# Mapping a nanobody interface on a polyphosphate polymerase domain

## The starting pose

The target is a polyphosphate polymerase domain-containing protein from the Terrabacteria group, and the binder is a nanobody. Every structure and every verdict on binding here is computed; none comes from an experiment.

Target sequence: MQQVARQEKKYLTDVASATRLRGRLRHVLHEDEHGGADGYRVRSLYFDTVNDRDYEEKFAGTDPRRKVRLRIYDPHAEKALLEMKQTSGEHQLKRSLELSRNEAKRLITGDLSWMPRRPEPFAAEMYGVIQMHGYRPKAIVEYRRRAFVARELKTRITFDSDIRAT

Starting nanobody: QVQLQESGGGLVQPGGSLRLSCAASGSISRFSQMGWYRQAPGKQRELVAAIFSSGLKIYADSVKGRFTISRDNAKNTVYLQMNSLKPEDTAVYYCTALSYYSTNGYWGQGTQVTVSS

Predicted complex (target, then binder):
Amino acid sequence: MQQVARQEKKYLTDVASATRLRGRLRHVLHEDEHGGADGYRVRSLYFDTVNDRDYEEKFAGTDPRRKVRLRIYDPHAEKALLEMKQTSGEHQLKRSLELSRNEAKRLITGDLSWMPRRPEPFAAEMYGVIQMHGYRPKAIVEYRRRAFVARELKTRITFDSDIRAT
Amino acid sequence: QVQLQESGGGLVQPGGSLRLSCAASGSISRFSQMGWYRQAPGKQRELVAAIFSSGLKIYADSVKGRFTISRDNAKNTVYLQMNSLKPEDTAVYYCTALSYYSTNGYWGQGTQVTVSS
Repeated sequence: MQQVARQEKKYLTDVASATRLRGRLRHVLHEDEHGGADGYRVRSLYFDTVNDRDYEEKFAGTDPRRKVRLRIYDPHAEKALLEMKQTSGEHQLKRSLELSRNEAKRLITGDLSWMPRRPEPFAAEMYGVIQMHGYRPKAIVEYRRRAFVARELKTRITFDSDIRAT
Repeated sequence: QVQLQESGGGLVQPGGSLRLSCAASGSISRFSQMGWYRQAPGKQRELVAAIFSSGLKIYADSVKGRFTISRDNAKNTVYLQMNSLKPEDTAVYYCTALSYYSTNGYWGQGTQVTVSS
């Protein structure tokens, strides 16, 4: 189980501006070696409730907001990450659970029976959240990511391009 | 900082019953989940039961129908009623709590349950 508490800010930019900024960042930050020279592909299956509850909580001003997704960085990977992001203003908490390919497949088809068997309390939390709110697969989003990190490990800047959704 | 203290463990014969209690040093309404895990010697820790702030309860398959989790918010205590105990239920039982937006969970020190004739 992995937990991250951080601030996150997102910016939309064009290709030319992103290219210039990446060029400058290479001189001052360390590029994440997880992907090759062209970055790495990120594919995520997003879940939402039958009644779009995450959307309605945002509109009602209810805080915190919640996103649930299953993320794969490599189509040949034997593992996937089940993630829950919770935000309050500019602050977010990201918690993740590493799933085997079998567990991911069962999750996608709505079979959650394996989750209570995991030793991590976060697995039971995810089971409860999915069951209570009726989360189901809604959309696949793919993009290419390049990431730069400060050597102090407190700052991460990413460039996400070629964004596709289904 | 919240402290969790388990009690109610002990030695019991097969078919017997025990009730475990987990007293928290503060309000349990702040937790999204409270629960019980157990670990037998040489085995991986496993979920026994959890109760969520919503009232949802989950149980491991091996204890369904025999164990019941409940809570008393006024006493800041979570209970595990264990009926029809089997030798396979022998383990150290740990109380757990997970807050809504914390990076950390809380664990008690554990209480021994031994089911033996």

In the starting model, the nanobody sits across a helical stretch of the target, from Pro116 to His133, and reaches over to nearby strands and loops. From CDR1, Ser32 and Gln33 both hydrogen-bond to the target's Glu125, and Gln33 also bonds to the backbone of Pro121. In CDR2, Phe52 lies on Ala124, Glu125 and Gly128, Ser54 touches Met132, Leu56 meets Gly128, and Ile58 covers Ala124 and Tyr127. In CDR3, Leu98 rests on Glu125, Tyr101 on Pro64, and Thr103 on Gln3 and Leu93. Framework residues join in: Tyr37, Leu47 and Trp107 contact target prolines, and Asp61 forms a salt bridge with Arg117.

## CDR3 over the strands, CDR2 over the helix

The first mutant is S54T/L98I/Y101E/S102G. In the starting design, Ser54 touches the target's Met132, Leu98 lies on Glu125, Tyr101 covers Pro64, and Ser102 only grazes Leu93 and Arg95. The mutant scores far below the starting design, which remains the running best. The model no longer settles on a trustworthy arrangement, so there are no new contacts to read. Glutamate at 101 gives up an aromatic surface against proline, which may contribute, but four edits together hide each one's share.

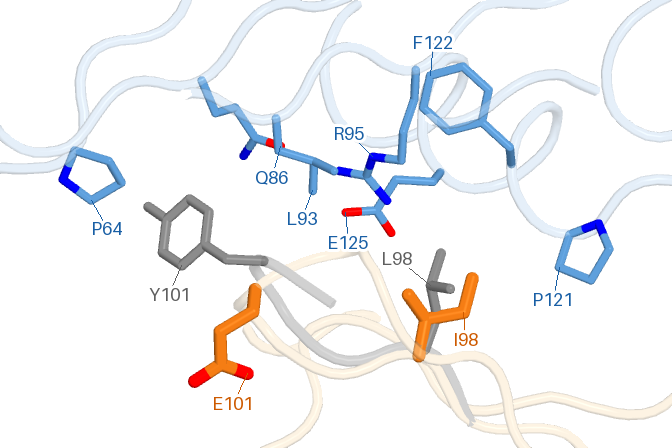
Y101E and L98I near the target's Pro64, Leu93, Arg95 and Glu125, with the variant laid onto the earlier pose; old side chains are gray, new ones orange and target residues blue. Throughout, dashed lines are the polar contacts of just the one model drawn; the text counts only contacts that most of the models share.

The next mutant, F52I/L98R/Y101P/T103N, again starts from the original design. Phe52 spans the target's Ala124, Glu125 and Gly128; Leu98 and Tyr101 sit on Glu125 and Pro64; Thr103 touches Gln3 and Leu93. Predicted affinity is far lower, and the running best is unchanged. No dependable pose emerges here either. Proline at 101 removes the aromatic ring and stiffens the loop, a plausible cost, though the edits cannot be separated.

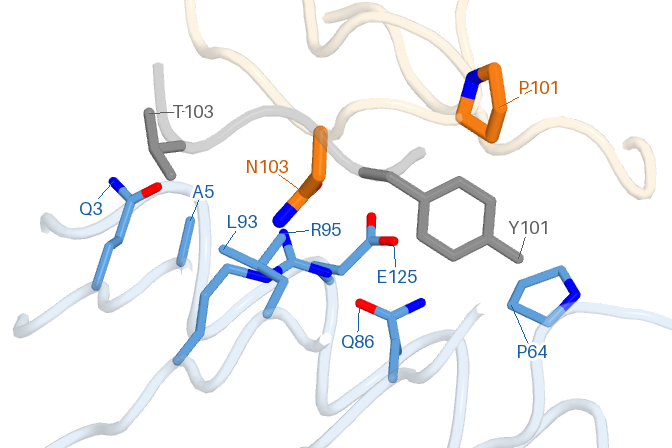
T103N and Y101P near the target's Gln3, Pro64, Leu93 and Arg95, with the variant laid onto the earlier pose.

Now CDR2 changes alone, with F52V/S53D. Phe52 has the same broad contact with the target's Ala124, Glu125 and Gly128, while Ser53 has no lasting contact. This mutant scores above the starting design and becomes the running best, carrying Val52 and Asp53 forward. The pose shifts. Val52 only grazes Glu125, and Asp53 still touches nothing steadily. Elsewhere, Ser32 gains a hydrogen bond to Arg95, Leu47 reaches Ala124 and Leu56 reaches Met132, while Asp61 loses its salt bridge with Arg117 and Leu98 leaves Glu125. The smaller valine may let the nanobody settle differently, but the contacts do not clearly account for the gain.

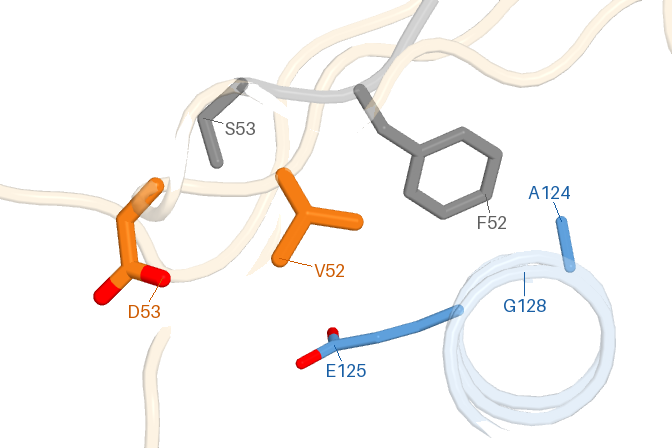
F52V and S53D beside the target's Ala124, Glu125 and Gly128.

L56S/L98N follows. In the shifted pose, Leu56 covers the target's Gly128 and Met132, and Leu98 lies against Pro121 and Phe122. The mutant scores level with the running best, which stays in place. Ser56 keeps both of its neighbors. Asn98 stays on Pro121, leaves Phe122, and gains hydrogen bonds to Glu125 and to the backbone of Pro121. Gln33 also gains a bond to the backbone of Glu125, while Tyr101 loses Ala5 and Thr103 loses its backbone pairing with Phe122. New polar contacts probably offset the lost ones.

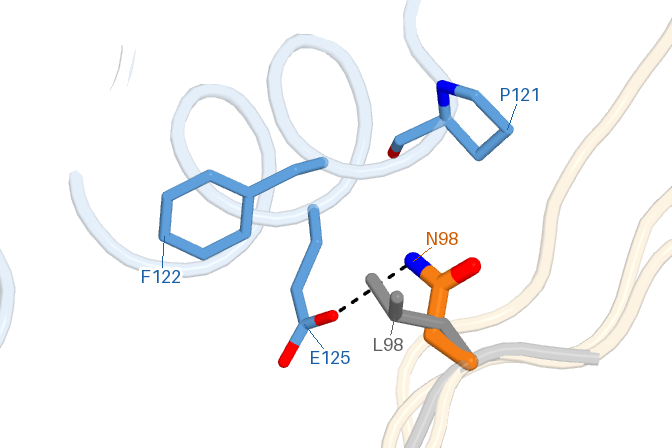
L98N near the target's Pro121, Phe122 and Glu125, with the old binder laid onto the new pose.

## CDR1 and CDR3 around Arg95 and Phe122

The mutant S32D/Q33K/Y100R/Y101S touches both loops. Before the edits, Ser32 hydrogen-bonds to the target's Arg95 and Glu125, and Gln33 contacts Pro121 and bonds to its backbone. The backbone of Tyr100 bonds to Arg95, and Tyr101 covers Gln3, Ala5 and Leu93. Together the edits are expected to hurt binding badly, so the running best holds. The prediction offers no reliable placement. Asp32 would put a negative charge near Glu125, and Arg100 a positive one near Arg95; such like-charge pairs may be part of the problem.

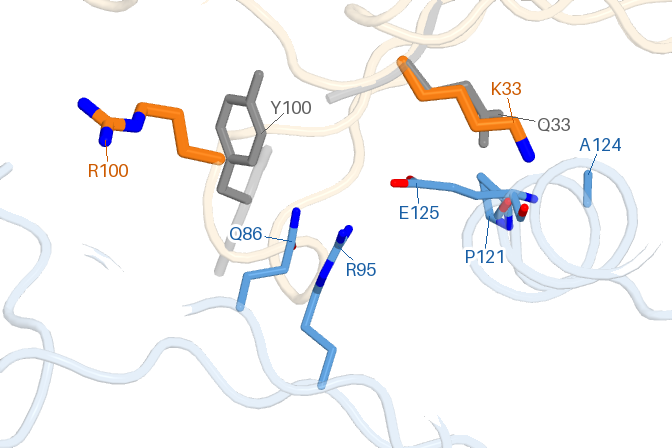
Q33K and Y100R near the target's Arg95, Pro121, Ala124 and Glu125, with the variant laid onto the earlier pose.

T103E is a single edit. Thr103 lies against the target's Phe122 and pairs with it backbone to backbone. The mutant falls far below the running best, which is kept. With only one change, the loss belongs to Glu103, although no confident complex remains to show how. A larger, charged side chain probably suits this spot beside Phe122 poorly.

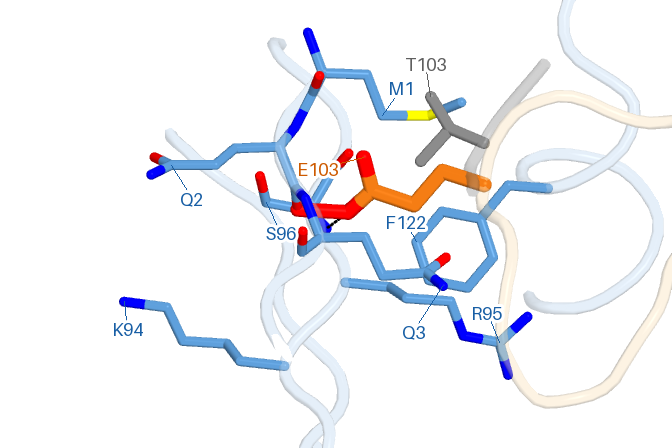
T103E near the target's Gln3, Arg95 and Phe122.

L98K/N104D comes next. Leu98 rests on the target's Pro121 and Phe122, and Asn104 lightly brushes Glu120 and Pro121. Predicted affinity is far lower, and the running best does not move. Once more, the modelled complex is too uncertain to interpret. Lys98 would place a charge against a largely greasy surface, and Asp104 would bring a negative charge toward Glu120; either could hurt.

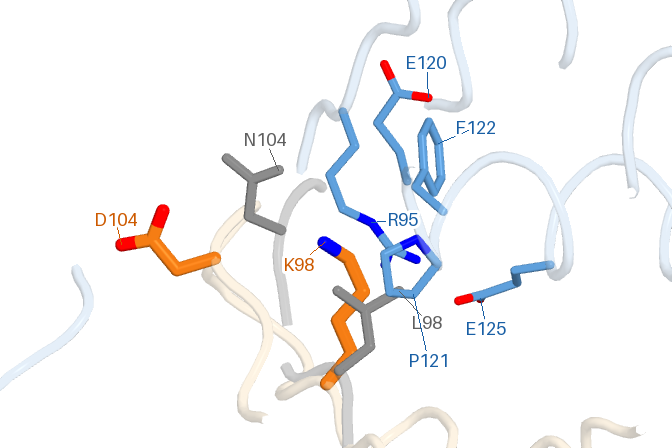
L98K and N104D near the target's Glu120, Pro121, Phe122 and Glu125, with the variant laid onto the earlier pose.

S99P/Y101R stays within CDR3. Ser99 skims the target's Arg95, while Tyr101 covers Gln3, Ala5 and Leu93. The mutant scores far below the running best, which survives unchanged, and no believable pose is recovered. Arg101 replaces an aromatic ring with a flexible charge beside Ala5 and Leu93, a likely penalty, but Pro99 may share the blame.

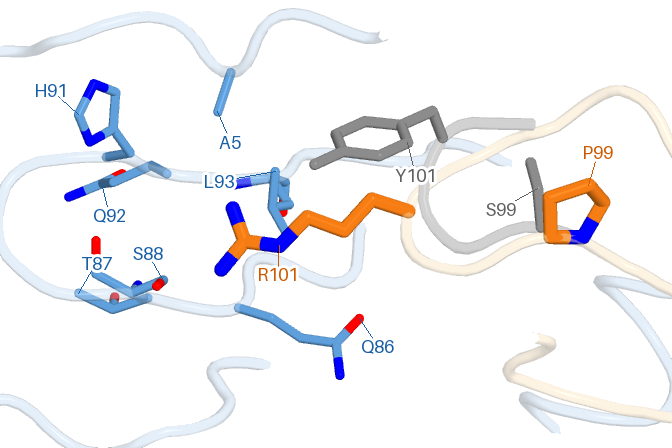
Y101R and S99P near the target's Ala5, His91 and Leu93, with the variant laid onto the earlier pose.

## CDR2 and CDR1 along the helix

L56S now appears by itself. Leu56 sits on the target's Gly128 and Met132. The outcome is a tie, and the running best keeps Leu56. Ser56 hydrogen-bonds to the backbone of Gly128 and still touches Met132, while Tyr100 gains contact with Gln86 and Leu93. The new hydrogen bond probably makes up for the greasy surface given away.

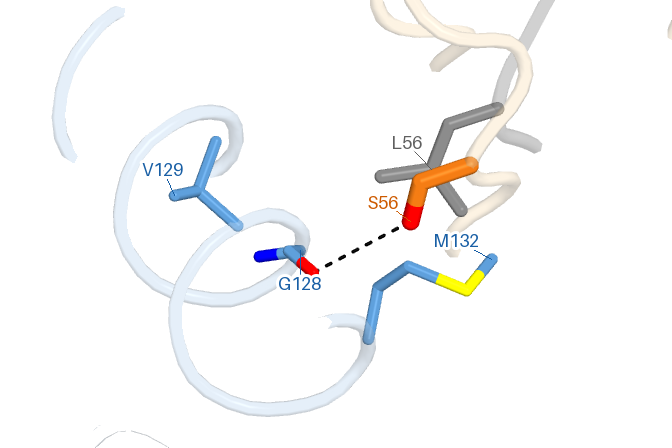
L56S beside the target's Gly128, Val129 and Met132.

Another single edit, Q33L, changes CDR1. Gln33 touches the target's Pro121 and hydrogen-bonds to its backbone. The mutant scores above the running best and replaces it, so Leu33 is carried forward. Leu33 gives up the hydrogen bond and lies instead on Ala124 and Glu125. A greasy side chain probably suits this part of the helix better than a polar one that must be satisfied.

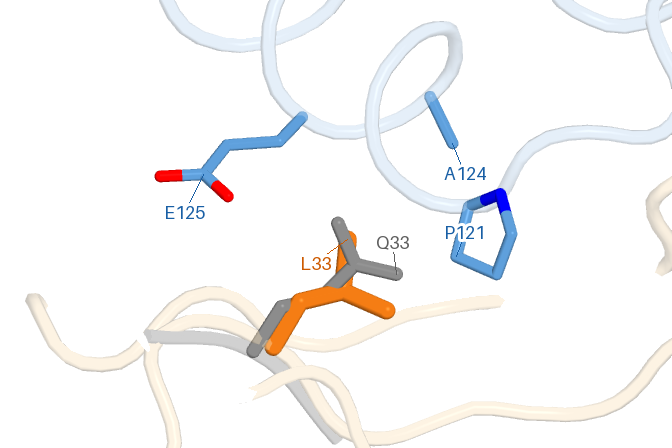
Q33L beside the target's Pro121, Ala124 and Glu125.

L56S/K57Y/L98T/T103G spans CDR2 and CDR3. Leu56 sits on the target's Gly128 and Met132, and Lys57 has no steady contact. Leu98 meets Pro121 and Phe122; Thr103 touches Met1, Arg95 and Phe122 and pairs with Phe122 through the backbone. The combination is expected to help, and all four edits enter the new running best. The pose shifts again. Ser56 and Ser54 both hydrogen-bond to the backbone of Gly128, Leu33 and Tyr37 gain Pro121, and the backbone of Gly103 bonds to Gln3. Thr98 makes only light contacts, Tyr57 none that last, and Leu47 loses its backbone pairing with Pro116. Smaller side chains at 56, 98 and 103 may permit this fit, but no single edit can claim the gain.

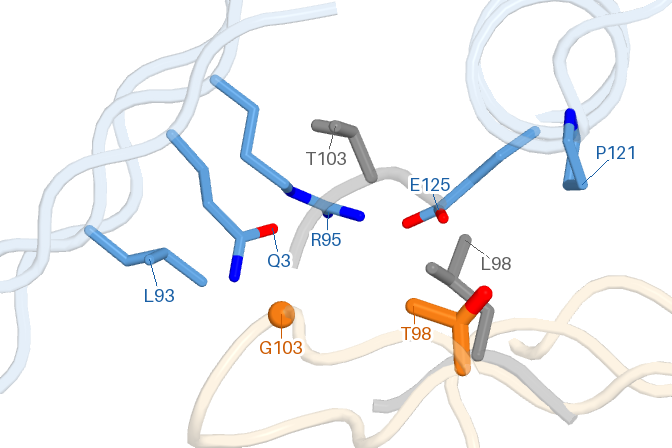
T103G and L98T near the target's Gln3, Arg95, Pro121 and Glu125, with the old binder laid onto the new pose.

## The CDR3 aromatics

Y100W/Y101F exchanges one aromatic for another at two neighboring positions. In the new pose, Tyr100 rests on the target's Pro64, and Tyr101 merely grazes Leu93. The mutant is indistinguishable from the running best, which remains. Trp100 keeps Pro64 and its backbone bonds to Gln86; Phe101 contacts His91, also with a backbone bond. Keeping the aromatic character probably explains the stability, though the extra contacts bring no predicted benefit.

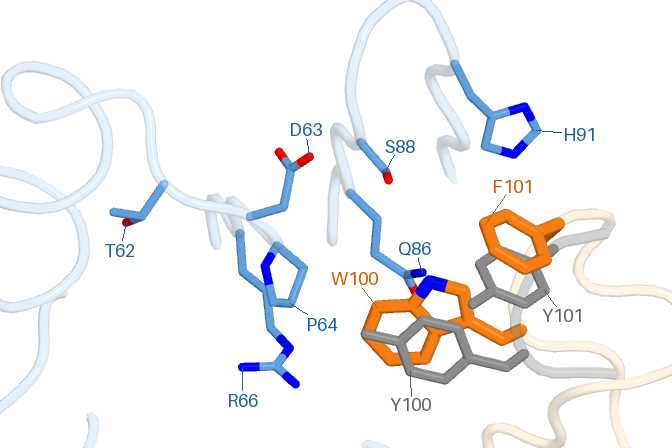
Y100W and Y101F near the target's Pro64, Gln86 and His91.

## CDR2 and Arg30 around Gly128

S54T is tested alone. Ser54 hydrogen-bonds to the target's Gly128 backbone and touches Val129 and Met132. Predicted affinity does not change, and the running best keeps Ser54. Thr54 holds all of these contacts and adds His133; Val52 also reaches Gly128, and Asp53 forms a salt bridge with Arg66. The two side chains are close in size and chemistry, which fits the even result.

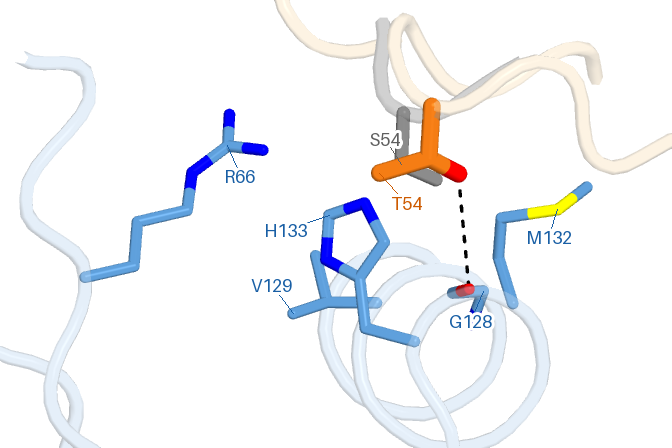
S54T beside the target's Arg66, Gly128, Val129, Met132 and His133.

R30S/S54N pairs CDR1 with CDR2. Arg30 forms a salt bridge with the target's Asp63, and Ser54 has the Gly128, Val129 and Met132 contacts just described. The mutant comes out even, so the running best stands. Ser30 touches nothing steadily, and Asn54 only skims Phe59. Ser56 loses its bond to Gly128, but Asp53 gains a salt bridge with Arg66 and a hydrogen bond to His133. One charged pair may stand in for another.

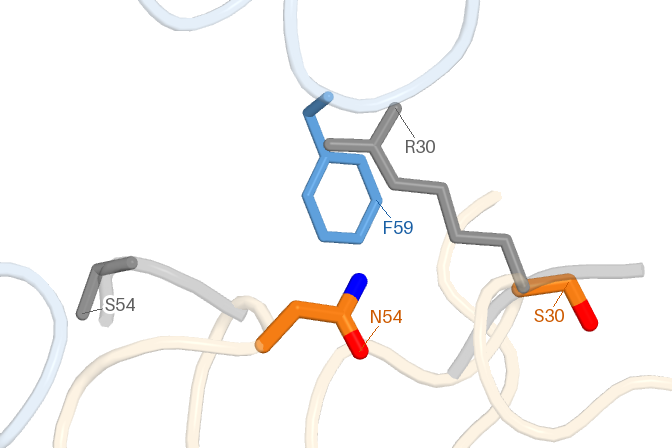
S54N and R30S with the target's Phe59, the old binder laid onto the new pose.

L33Q/S56L restores two earlier residues. Leu33 covers the target's Pro121, Ala124 and Glu125, and Ser56 contacts Gly128 and bonds to its backbone. The pair scores below the running best, which is retained. Gln33 recovers its bond to the Pro121 backbone but leaves Ala124 and Glu125. Leu56 spreads over Tyr127, Gly128 and Met132, while Ser54 loses its bond to Gly128. Losing greasy contact at 33 is a likely cause, in line with the single edit there, but Leu56 may contribute.

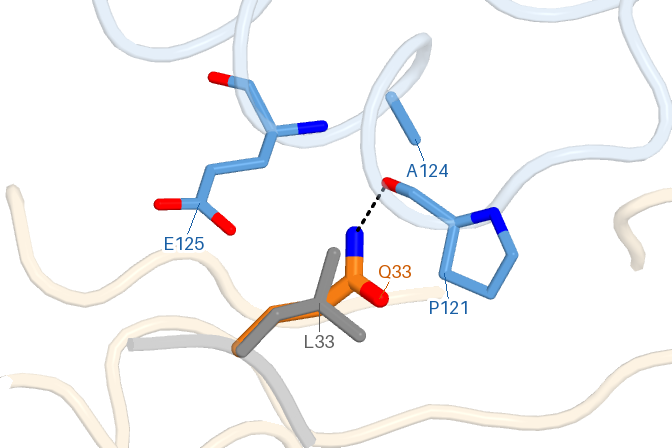
L33Q beside the target's Pro121, Ala124 and Glu125.

R30S/S56G removes side-chain contacts at two sites: the salt bridge from Arg30 to the target's Asp63, and Ser56's hold on Gly128. The score matches the running best, so neither edit is kept. Ser30 makes no steady contact, and Gly56 just brushes Met132. Ser54 also lets go of Gly128, Val129 and Met132, while Asp53 pairs with Arg66 and touches Met132, which may compensate.

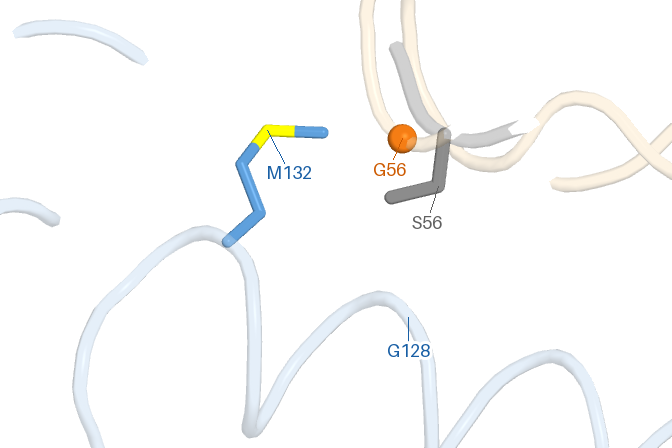
S56G beside the target's Gly128 and Met132.

R30S alone isolates the salt bridge between Arg30 and the target's Asp63. Again the result is a draw, and Arg30 stays in the running best. Ser30 has no lasting contact, Asp53 again pairs with Arg66, and Ser54 again releases Gly128. The swap of one salt bridge for another offers a simple, tentative explanation.

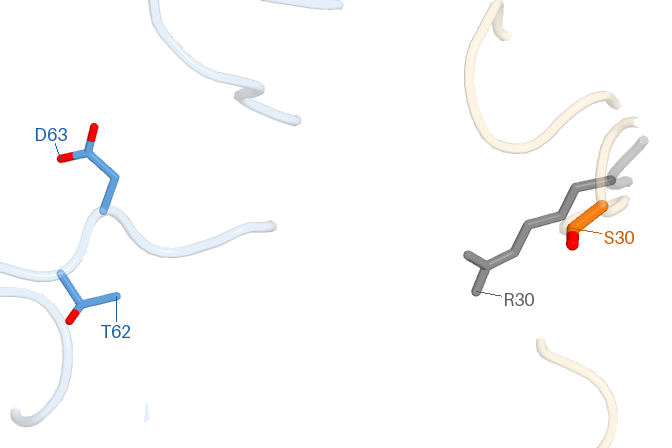
R30S beside the target's Thr62 and Asp63.

S56A/Y101S trims CDR2 and CDR3. Ser56 contacts the target's Gly128 and bonds to its backbone; Tyr101 barely reaches Leu93. Scores stay level, and the running best is not replaced. Ala56 keeps Gly128 without the hydrogen bond, and Ser101 makes the same faint contact as before. Tyr101 has little to lose in this pose, so a small residue there is probably tolerated.

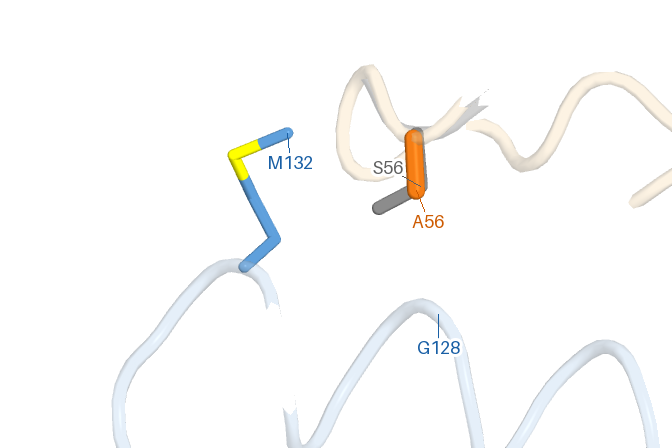
S56A beside the target's Gly128 and Met132.

## The final design

The overall best is the mutant that introduced L56S/K57Y/L98T/T103G on top of F52V/S53D and Q33L. It scores far above the starting design, and its predicted interface is held with moderate confidence.

Final nanobody: QVQLQESGGGLVQPGGSLRLSCAASGSISRFSLMGWYRQAPGKQRELVAAIVDSGSYIYADSVKGRFTISRDNAKNTVYLQMNSLKPEDTAVYYCTATSYYSGNGYWGQGTQVTVSS

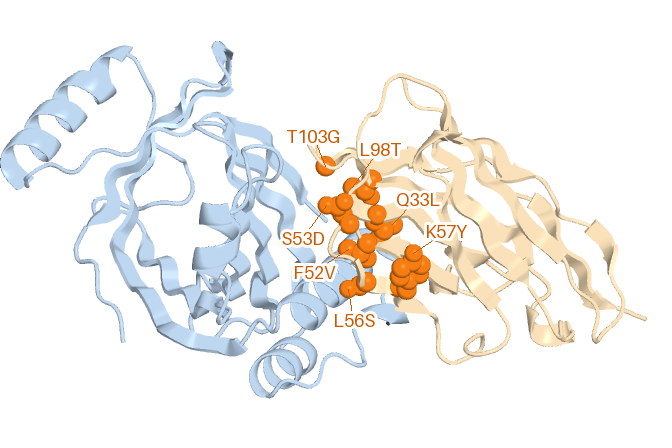
The whole final complex, with the target in pale blue, the binder in pale orange, and the side chains that differ from the start as orange spheres.

## What this target wants from a binder

The predictions favor a greasy side chain at position 33, against the target's Pro121, Ala124 and Glu125. This is the clearest lesson, because Q33L helps on its own. Tyr37, Leu47, Ile58 and Trp107 extend that surface over the prolines and the helix, though none of them was varied.

Around Gly128, small residues at 54 and 56 serve well. Serine can bond to the Gly128 backbone, but threonine at 54 scores the same, as does leucine in place of Ser56 in the earlier pose; glycine and alanine at 56 are also tolerated in paired edits. Val52 with Asp53 is favored as a pair, with the credit unassigned.

In CDR3, position 103 should avoid glutamate, while glycine belongs to a successful combination. At 98, the uncharged polar residues asparagine and threonine appear in mutants that hold or gain, whereas lysine and arginine appear only in failures with other edits, so caution about charge is reasonable but unproven. An aromatic at 100 suits Pro64. Position 101 depends on the pose: serine accompanies a failure early on but is tolerated in the final arrangement.

Finally, a visible salt bridge is not proof of value. Arg30's pairing with Asp63 can go without predicted cost, perhaps because Asp53 can pair with Arg66 instead.